# Minibinder substitutions against transcription elongation factor 1 homolog

Target, transcription elongation factor 1 homolog: MGKRKSKRKAPTKAKAVMPLDTQFNCPFCNHERVCEVKMDREKNVGYISCRVCSEDFQTNINYLSEPIDVYSDWVDACEQANNA

Starting binder: SDEEWEALFEKLKGKTVWFDINEDEPAVYIEDDGEVYELSAEDIVRIERSEKGYELLIKMYEKSSSPKQKADYIYILARRLLKKYNISVEPIQ

Computed backbone of the complex, before any changes:
Amino acid sequence: MGKRKSKRKAPTKAKAVMPLDTQFNCPFCNHERVCEVKMDREKNVGYISCRVCSEDFQTNINYLSEPIDVYSDWVDACEQANNA
Amino acid sequence: SDEEWEALFEKLKGKTVWFDINEDEPAVYIEDDGEVYELSAEDIVRIERSEKGYELLIKMYEKSSSPKQKADYIYILARRLLKKYNISVEPIQ
């Protein structure tokens, strides 16, 4: 499948961005919306944990990081451990 | 073809693209030379699936039943895909 030209206009900076959710599905127990991300921007650390199976993770963040980046890092770490 | 997408990504290293967090049709929109191209959710999943080591995120995307969660997973996949090319993805509604 090749790339497809769009007729949509380029976005403007004035358009509001909806806050992204901080509750995610657990990659271990697969329960929905049971993982919560906490961003400690003073220490530059993001934390995520599952309230059902208690699995957790932390990773370094910066001022551009979003909660989904912490979640993505966690899922990647899980996959890397399984593939190692 | 996916090779055409990859060539475009290489051309646009260091640039910002935008993600429409539309629950019905999440997609990345890429401006190049005054033209706008649509990288659909299907394109993103297809490209990521061809690379070994990304299956867990795709499985979680496929298992989610909520349109909102599916859109969030597409956004996550798009950020990972384009991170390899140092392309920033900006979510917008």

All structures and outcomes here came from computational prediction, and real binding may differ.

## Round 1: p.Leu57Pro + p.Tyr75Leu

In the binder's third helix, Leu57 rested against target Val75, while Tyr75 in its fourth helix met target Leu20 and Ile68. The variant ranked far worse than its parent, the starting design. No reliable bound arrangement emerged. Proline may have distorted the helix, or leucine may have covered too little surface.

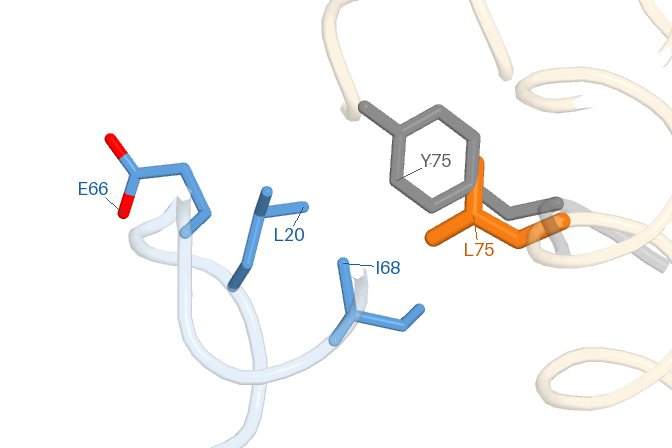
Close-up of p.Tyr75Leu with target Leu20, Glu66 and Ile68, showing the old side chain in gray, the new in orange and target residues in blue. Only one of the repeated predictions is pictured each time, with dashes for its possible hydrogen bonds; a bond that most other predictions lack is treated as absent in the text.

## Round 2: p.Trp18Phe

Trp18, on the binder's first strand, lay against target Ala10 and Pro11. The ranking was essentially unchanged, and the parent stayed. Phenylalanine reached only Pro11, suggesting that the larger ring's contact with Ala10 mattered little.

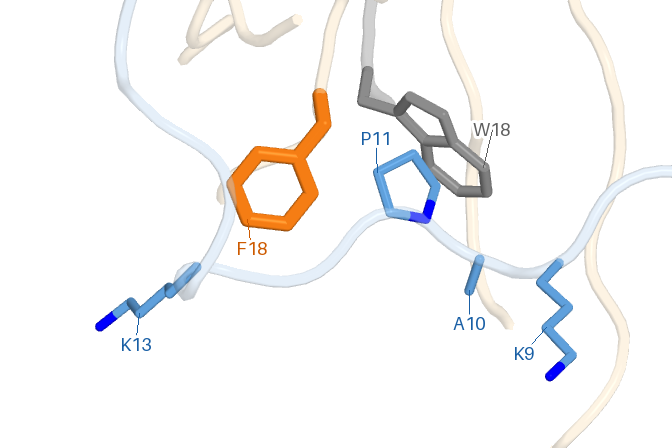
p.Trp18Phe with target Lys9, Ala10, Pro11 and Lys13.

## Round 3: p.Ser1Phe + p.Ser65Val

The binder's terminal Ser1 made a backbone hydrogen bond with target Met1, and loop residue Ser65 grazed target Glu32. Together the substitutions were computed to be about neutral and were not kept. Phe1 had no consistent partner and Val65 still only grazed Glu32, so the terminal bond seemed dispensable.

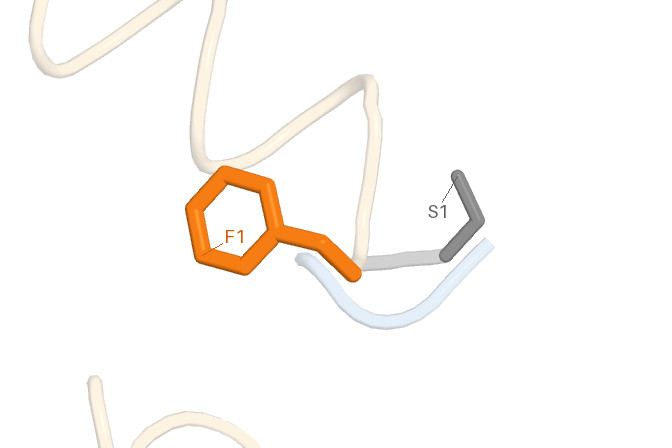
p.Ser1Phe, with the old binder laid onto the new pose and no target residue near enough to draw.

## Round 4: p.Asp72Asn + p.Arg80Lys

On the binder's fourth helix, Asp72 lightly brushed target Leu20 and Asp21, and Arg80 formed a salt bridge with target Asp76. This pair ranked far better and became the parent.

Asn72 hydrogen-bonded to the backbone of target Asp21 and packed against target Ile68, while Lys80 preserved the salt bridge. Elsewhere, binder Asp43 paired with target Arg4. Replacing a negative charge near Asp21 with an amide that can donate hydrogen bonds plausibly helped, though neither substitution was tried alone.

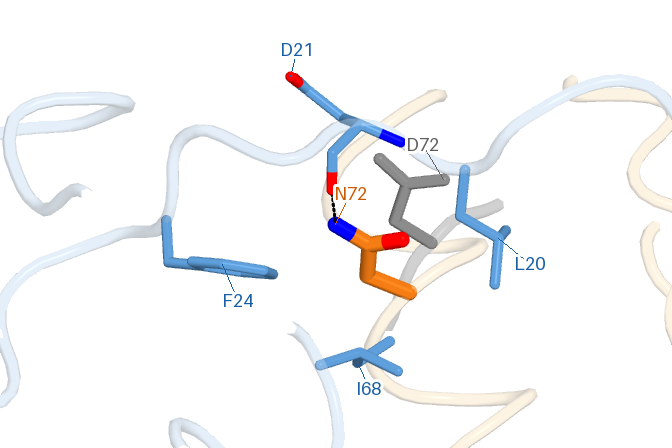
p.Asp72Asn with target Leu20, Asp21, Phe24 and Ile68.

## Round 5: p.Tyr75Phe

Binder Tyr75 spanned target Leu20 and Ile68. Removing its hydroxyl was computed to be unfavorable, so tyrosine stayed. Phe75 touched only Ile68, and binder Asn72 lost its bond to the target Asp21 backbone. The full reach of tyrosine may help seat this part of the helix.

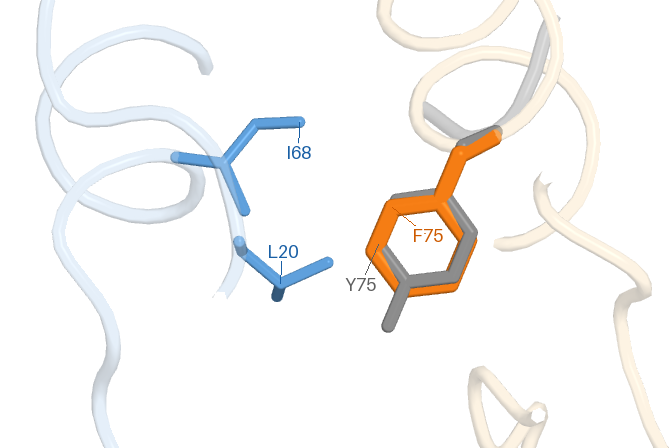
p.Tyr75Phe with target Leu20 and Ile68.

## Round 6: p.Leu8Met + p.Leu57Asn

Leu8, in the binder's first helix, contacted target Lys3, and Leu57 sat on target Val75. The result ranked far below the parent and was dropped.

Met8 kept its contact. Asn57 remained on Val75 and added hydrogen bonds to target Asp76 and Glu79, but binder Met60 came away from Val75. The new bonds may not have repaid the cost of placing a polar group on a hydrophobic patch, although Met8 could also have contributed.

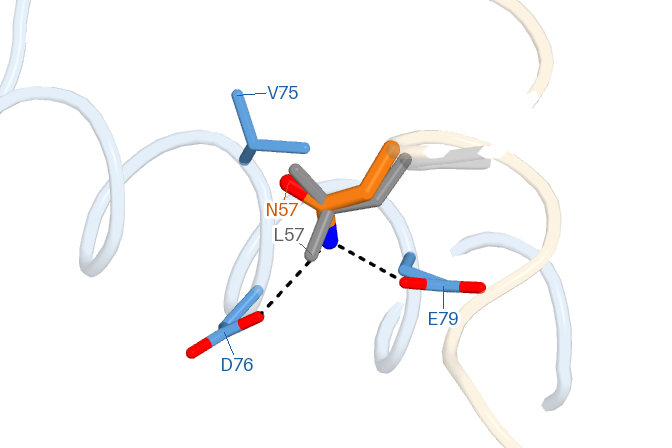
p.Leu57Asn with target Val75, Asp76 and Glu79.

## Round 7: p.Val36Ser + p.Leu56Ile

Val36, on the binder's third strand, paired backbone to backbone with target Ser6. Third-helix Leu56 packed against target Val75, Cys78 and Glu79, its backbone also bonding to Glu79. The combination was computed to be strongly unfavorable and was discarded.

Ile56 kept those contacts, but Ser36 lost the pairing, and binder Asp43 lost target Arg4. Serine suits strands less well than valine, as isoleucine suits helices less well than leucine, so either could have been responsible.

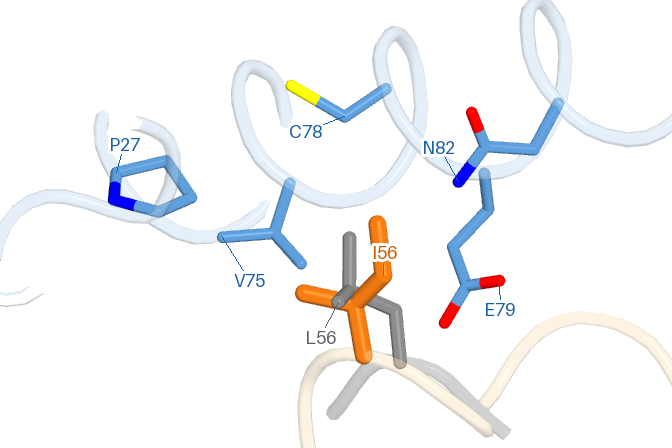
p.Leu56Ile with target Pro27, Val75, Cys78, Glu79 and Asn82.

## Round 8: p.Trp18Ile

In the current parent, binder Trp18 touched only target Pro11. With isoleucine the design ranked better, and it was carried forward. Ile18 had no lasting target contact, and binder Trp5 let go of target Gly2, so the contacts did not explain the gain. A beta-branched residue may simply suit the strand better than tryptophan or phenylalanine.

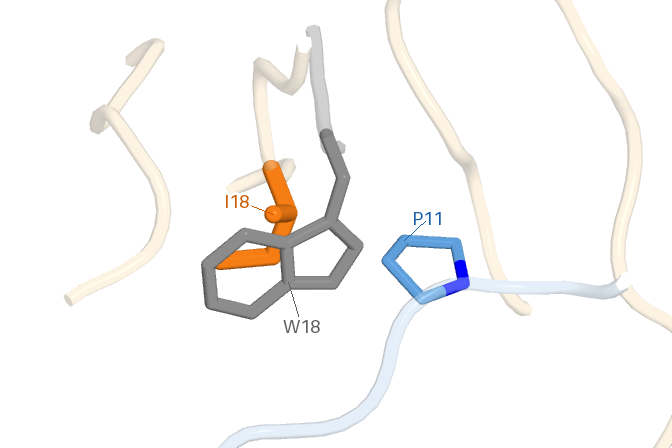
p.Trp18Ile with target Pro11.

## Round 9: p.Lys68Ile

Lys68, early in the binder's fourth helix, leaned on target Asp21. The substitution ranked worse and was set aside. Isoleucine still met Asp21, but a purely hydrophobic side chain was probably a poorer neighbor for the carboxylate.

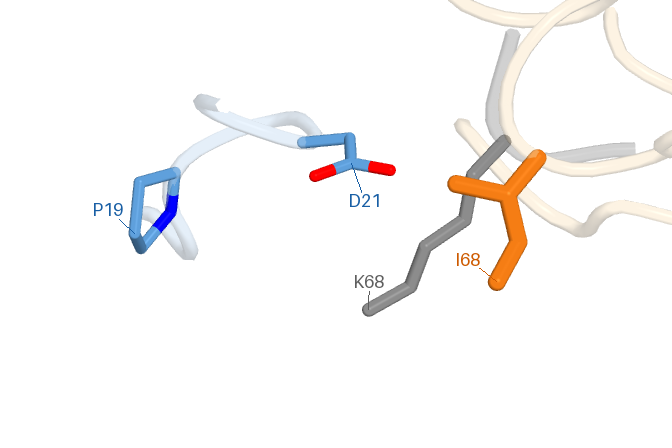
p.Lys68Ile with target Pro19 and Asp21.

## Round 10: p.Ile21Met

Binder loop residue Ile21 had no regular target partner. Methionine was computed to be unfavorable, and the parent stood. Met21 just reached target Leu20, while binder Asn72 shifted its bond off the target Asp21 backbone and binder Met60 left target Val75. These shifts may have outweighed new contacts such as binder Pro91 against Leu20.

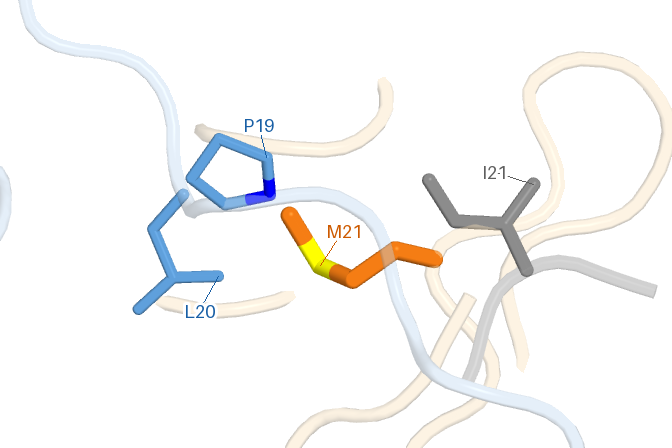
p.Ile21Met with target Pro19 and Leu20.

## Round 11: p.Glu55Asp + p.Lys63Arg

In the binder's third helix, Glu55 lay near the like-charged target Glu79, and Lys63 skimmed target Glu32. The pair ranked much worse and was not retained.

Asp55 left the charge repulsion in place. Arg63 hydrogen-bonded to target Asn30, but binder Asn72 lost its bond to the target Asp21 backbone. That loss or aspartate's weaker helix preference may have contributed.

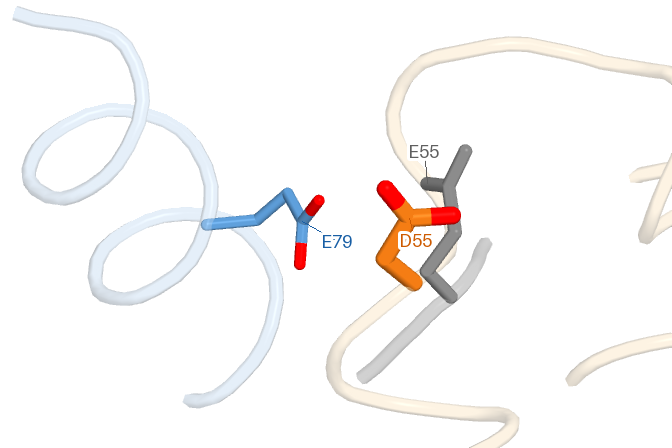
p.Glu55Asp with target Glu79.

## Round 12: p.Tyr29Asn + p.Asn72Tyr

Tyr29, on the binder's second strand, packed against target Ser6 and Pro11 and hydrogen-bonded to Arg8. Binder Asn72 held the target's Asp21 backbone and touched its Ile68. Changing both was computed to be very unfavorable, leaving the parent in place.

Asn29 lost steady contact with the target. Tyr72 kept the backbone bond but lay against target Leu20 and Asp21, which binder Tyr75 and Lys68 respectively stopped touching. Crowding at position 72 and the missing ring at 29 were both plausible causes.

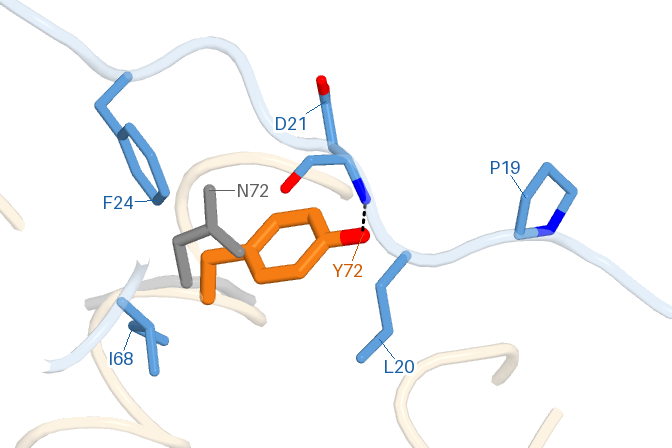
p.Asn72Tyr with target Pro19, Leu20, Asp21, Phe24 and Ile68.

## Round 13: p.Ser66Ile

Ser66, in the loop before the binder's fourth helix, made only glancing contact with target Glu32. The design ranked worse with isoleucine, which was not adopted. Ile66 packed against target Glu32 and Arg33, while binder Glu35 lost its salt bridge to target Lys5. Hydrophobic bulk probably fitted poorly against this charged surface.

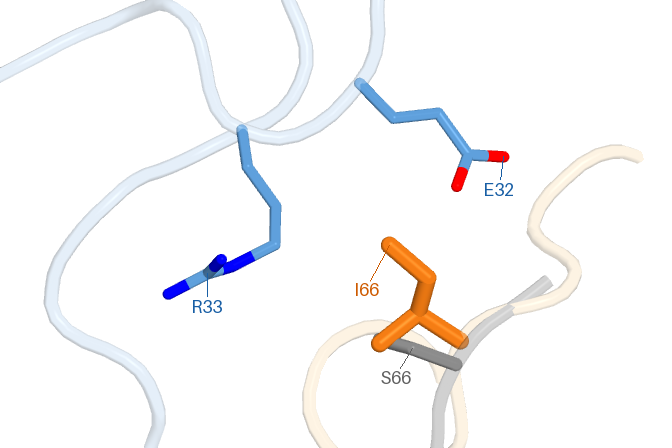
p.Ser66Ile with target Glu32 and Arg33.

## Round 14: p.Asn22Glu + p.Gln69Met

Binder loop residue Asn22 rested on target Arg8. Gln69, in the fourth helix, hydrogen-bonded to target Asp21 and the Gln23 backbone and touched Asn25 and Arg33. The variant ranked far worse, so both original residues stayed.

Glu22 hardly reached Arg8, despite its opposite charge. Met69 packed against target Phe24, Asn25 and Tyr71 without any hydrogen bonds. Losing glutamine's polar network was a likely cost, though it was not isolated.

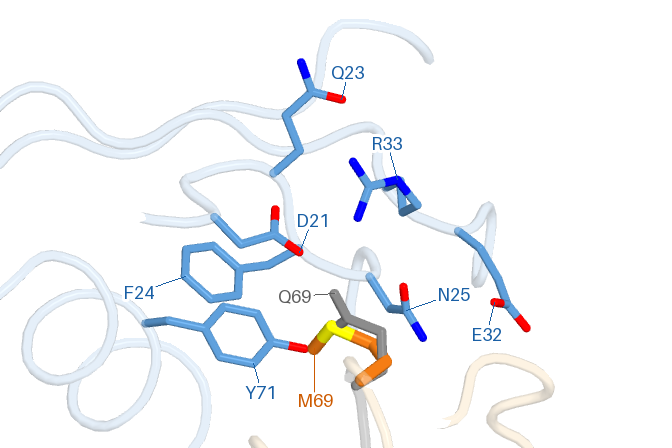
p.Gln69Met with target Asp21, Gln23, Phe24, Asn25, Glu32, Arg33 and Tyr71.

## Round 15: p.Met60Val + p.Ile92Tyr

Met60, in the binder's third helix, stretched across target Asn25, Pro27 and Val75. Ile92, near the binder's C terminus, contacted target Pro11 and Thr12. These substitutions were computed to be highly unfavorable and went no further.

Val60 reached only Pro27, and binder Leu56 also lost target Val75. Tyr92 lay on target Pro11 and Ala14. Valine was probably too short to fill methionine's space, although Tyr92 may have shared the blame.

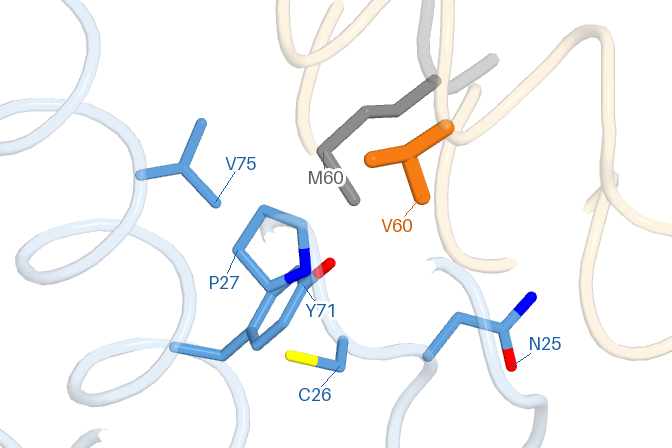
p.Met60Val with target Asn25, Cys26, Pro27, Tyr71 and Val75.

## Round 16: p.Tyr73His

Tyr73, on the binder's fourth helix, both packed against and hydrogen-bonded to target Tyr71. Histidine ranked far worse and was left out. His73 preserved both interactions, so the contacts did not account for so large a drop. Its smaller, more polar ring may have filled the site less well.

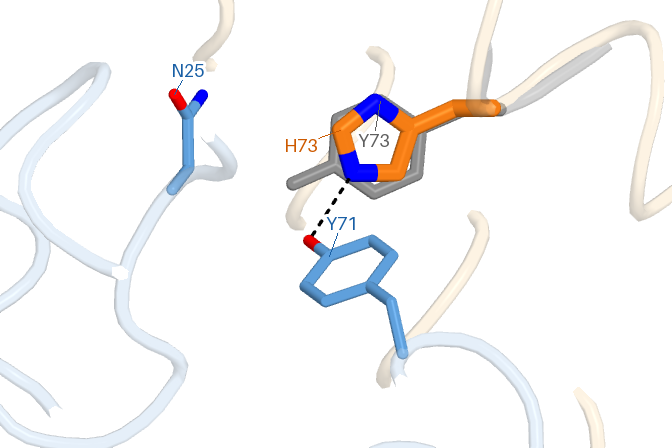
p.Tyr73His with target Asn25 and Tyr71.

## Round 17: p.Tyr54Lys

Tyr54, in the loop before the binder's third helix, was in marginal contact with target Glu79. Lysine was computed to be unfavorable, and the parent was kept. Lys54 formed no salt bridge with Glu79, and binder Gln69 lost target Arg33. The ring may have supported the binder's own fold.

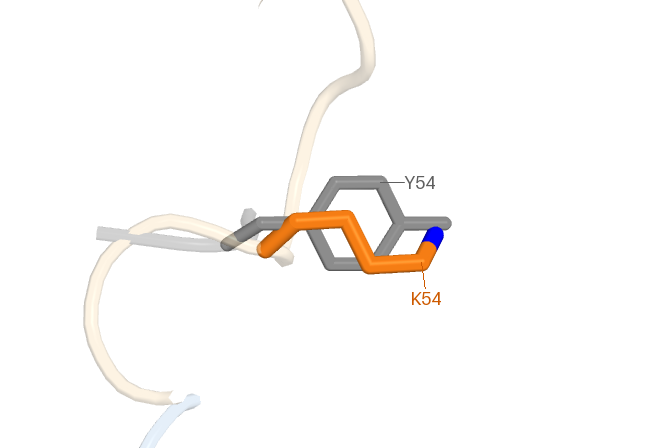
p.Tyr54Lys, with no target residue near enough to draw.

## Round 18: p.Glu4Phe + p.Lys68Ser

Glu4, in the binder's first helix, touched target Met1 and Gly2 and bonded to the Gly2 backbone. Binder Lys68 lay against target Asp21. The pair ranked better and replaced the parent.

Phe4 only brushed target Gly2 and Arg4, whereas Ser68 kept contact with Asp21 and added a hydrogen bond to it. A small polar donor may suit that carboxylate better than lysine or isoleucine, but the effect of Phe4 was not separated.

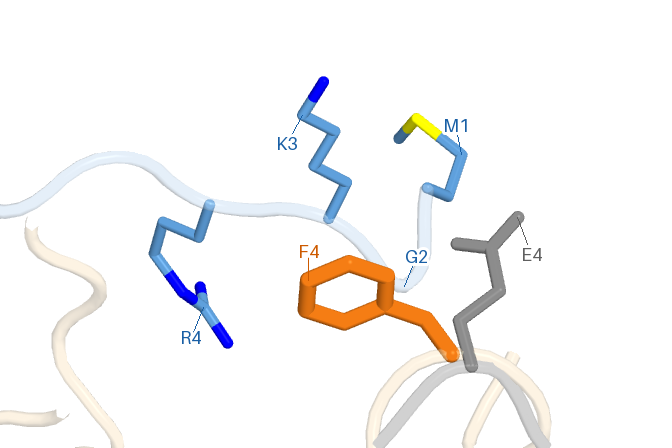
p.Glu4Phe with target Met1, Gly2, Lys3 and Arg4.

## The best design

The best design carried p.Glu4Phe + p.Trp18Ile + p.Lys68Ser + p.Asp72Asn + p.Arg80Lys. It ranked far better than the start and had a confidently predicted interface.

Final binder: SDEFWEALFEKLKGKTVIFDINEDEPAVYIEDDGEVYELSAEDIVRIERSEKGYELLIKMYEKSSSPSQKANYIYILARKLLKKYNISVEPIQ

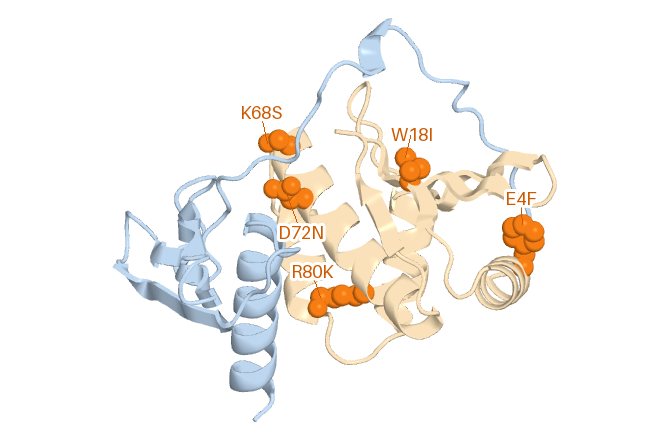
The final complex, with the target pale blue, the binder pale orange and side chains that differ from the start as orange spheres.

## What the predictions favored

Around target Asp21, the predictions favored neutral hydrogen-bond donors: binder Ser68, Gln69 and Asn72. On the same helix they preferred tyrosine at 73, against target Tyr71, and at 75, against target Leu20 and Ile68. Binder Ile76 extended that packing, while Arg79 and Lys80 formed salt bridges with target Asp69 and Asp76.

The target's Pro27, Val75 and Cys78 patch appeared to want long hydrophobic side chains, supplied by binder Leu56, Leu57 and Met60. Its basic N-terminal segment was held by backbone pairing from binder Val36, packing from Tyr37, and the acidic Glu35 and Asp43. Away from direct contact, isoleucine was preferred at binder position 18.

The predictions argued against hydrophobic replacements at binder positions 66 and 68, and against trimming the tyrosines at 73 and 75. Proline or asparagine at 57, valine at 60, methionine at 69 and tyrosine at 72 also looked best avoided, though each was tried only alongside another substitution.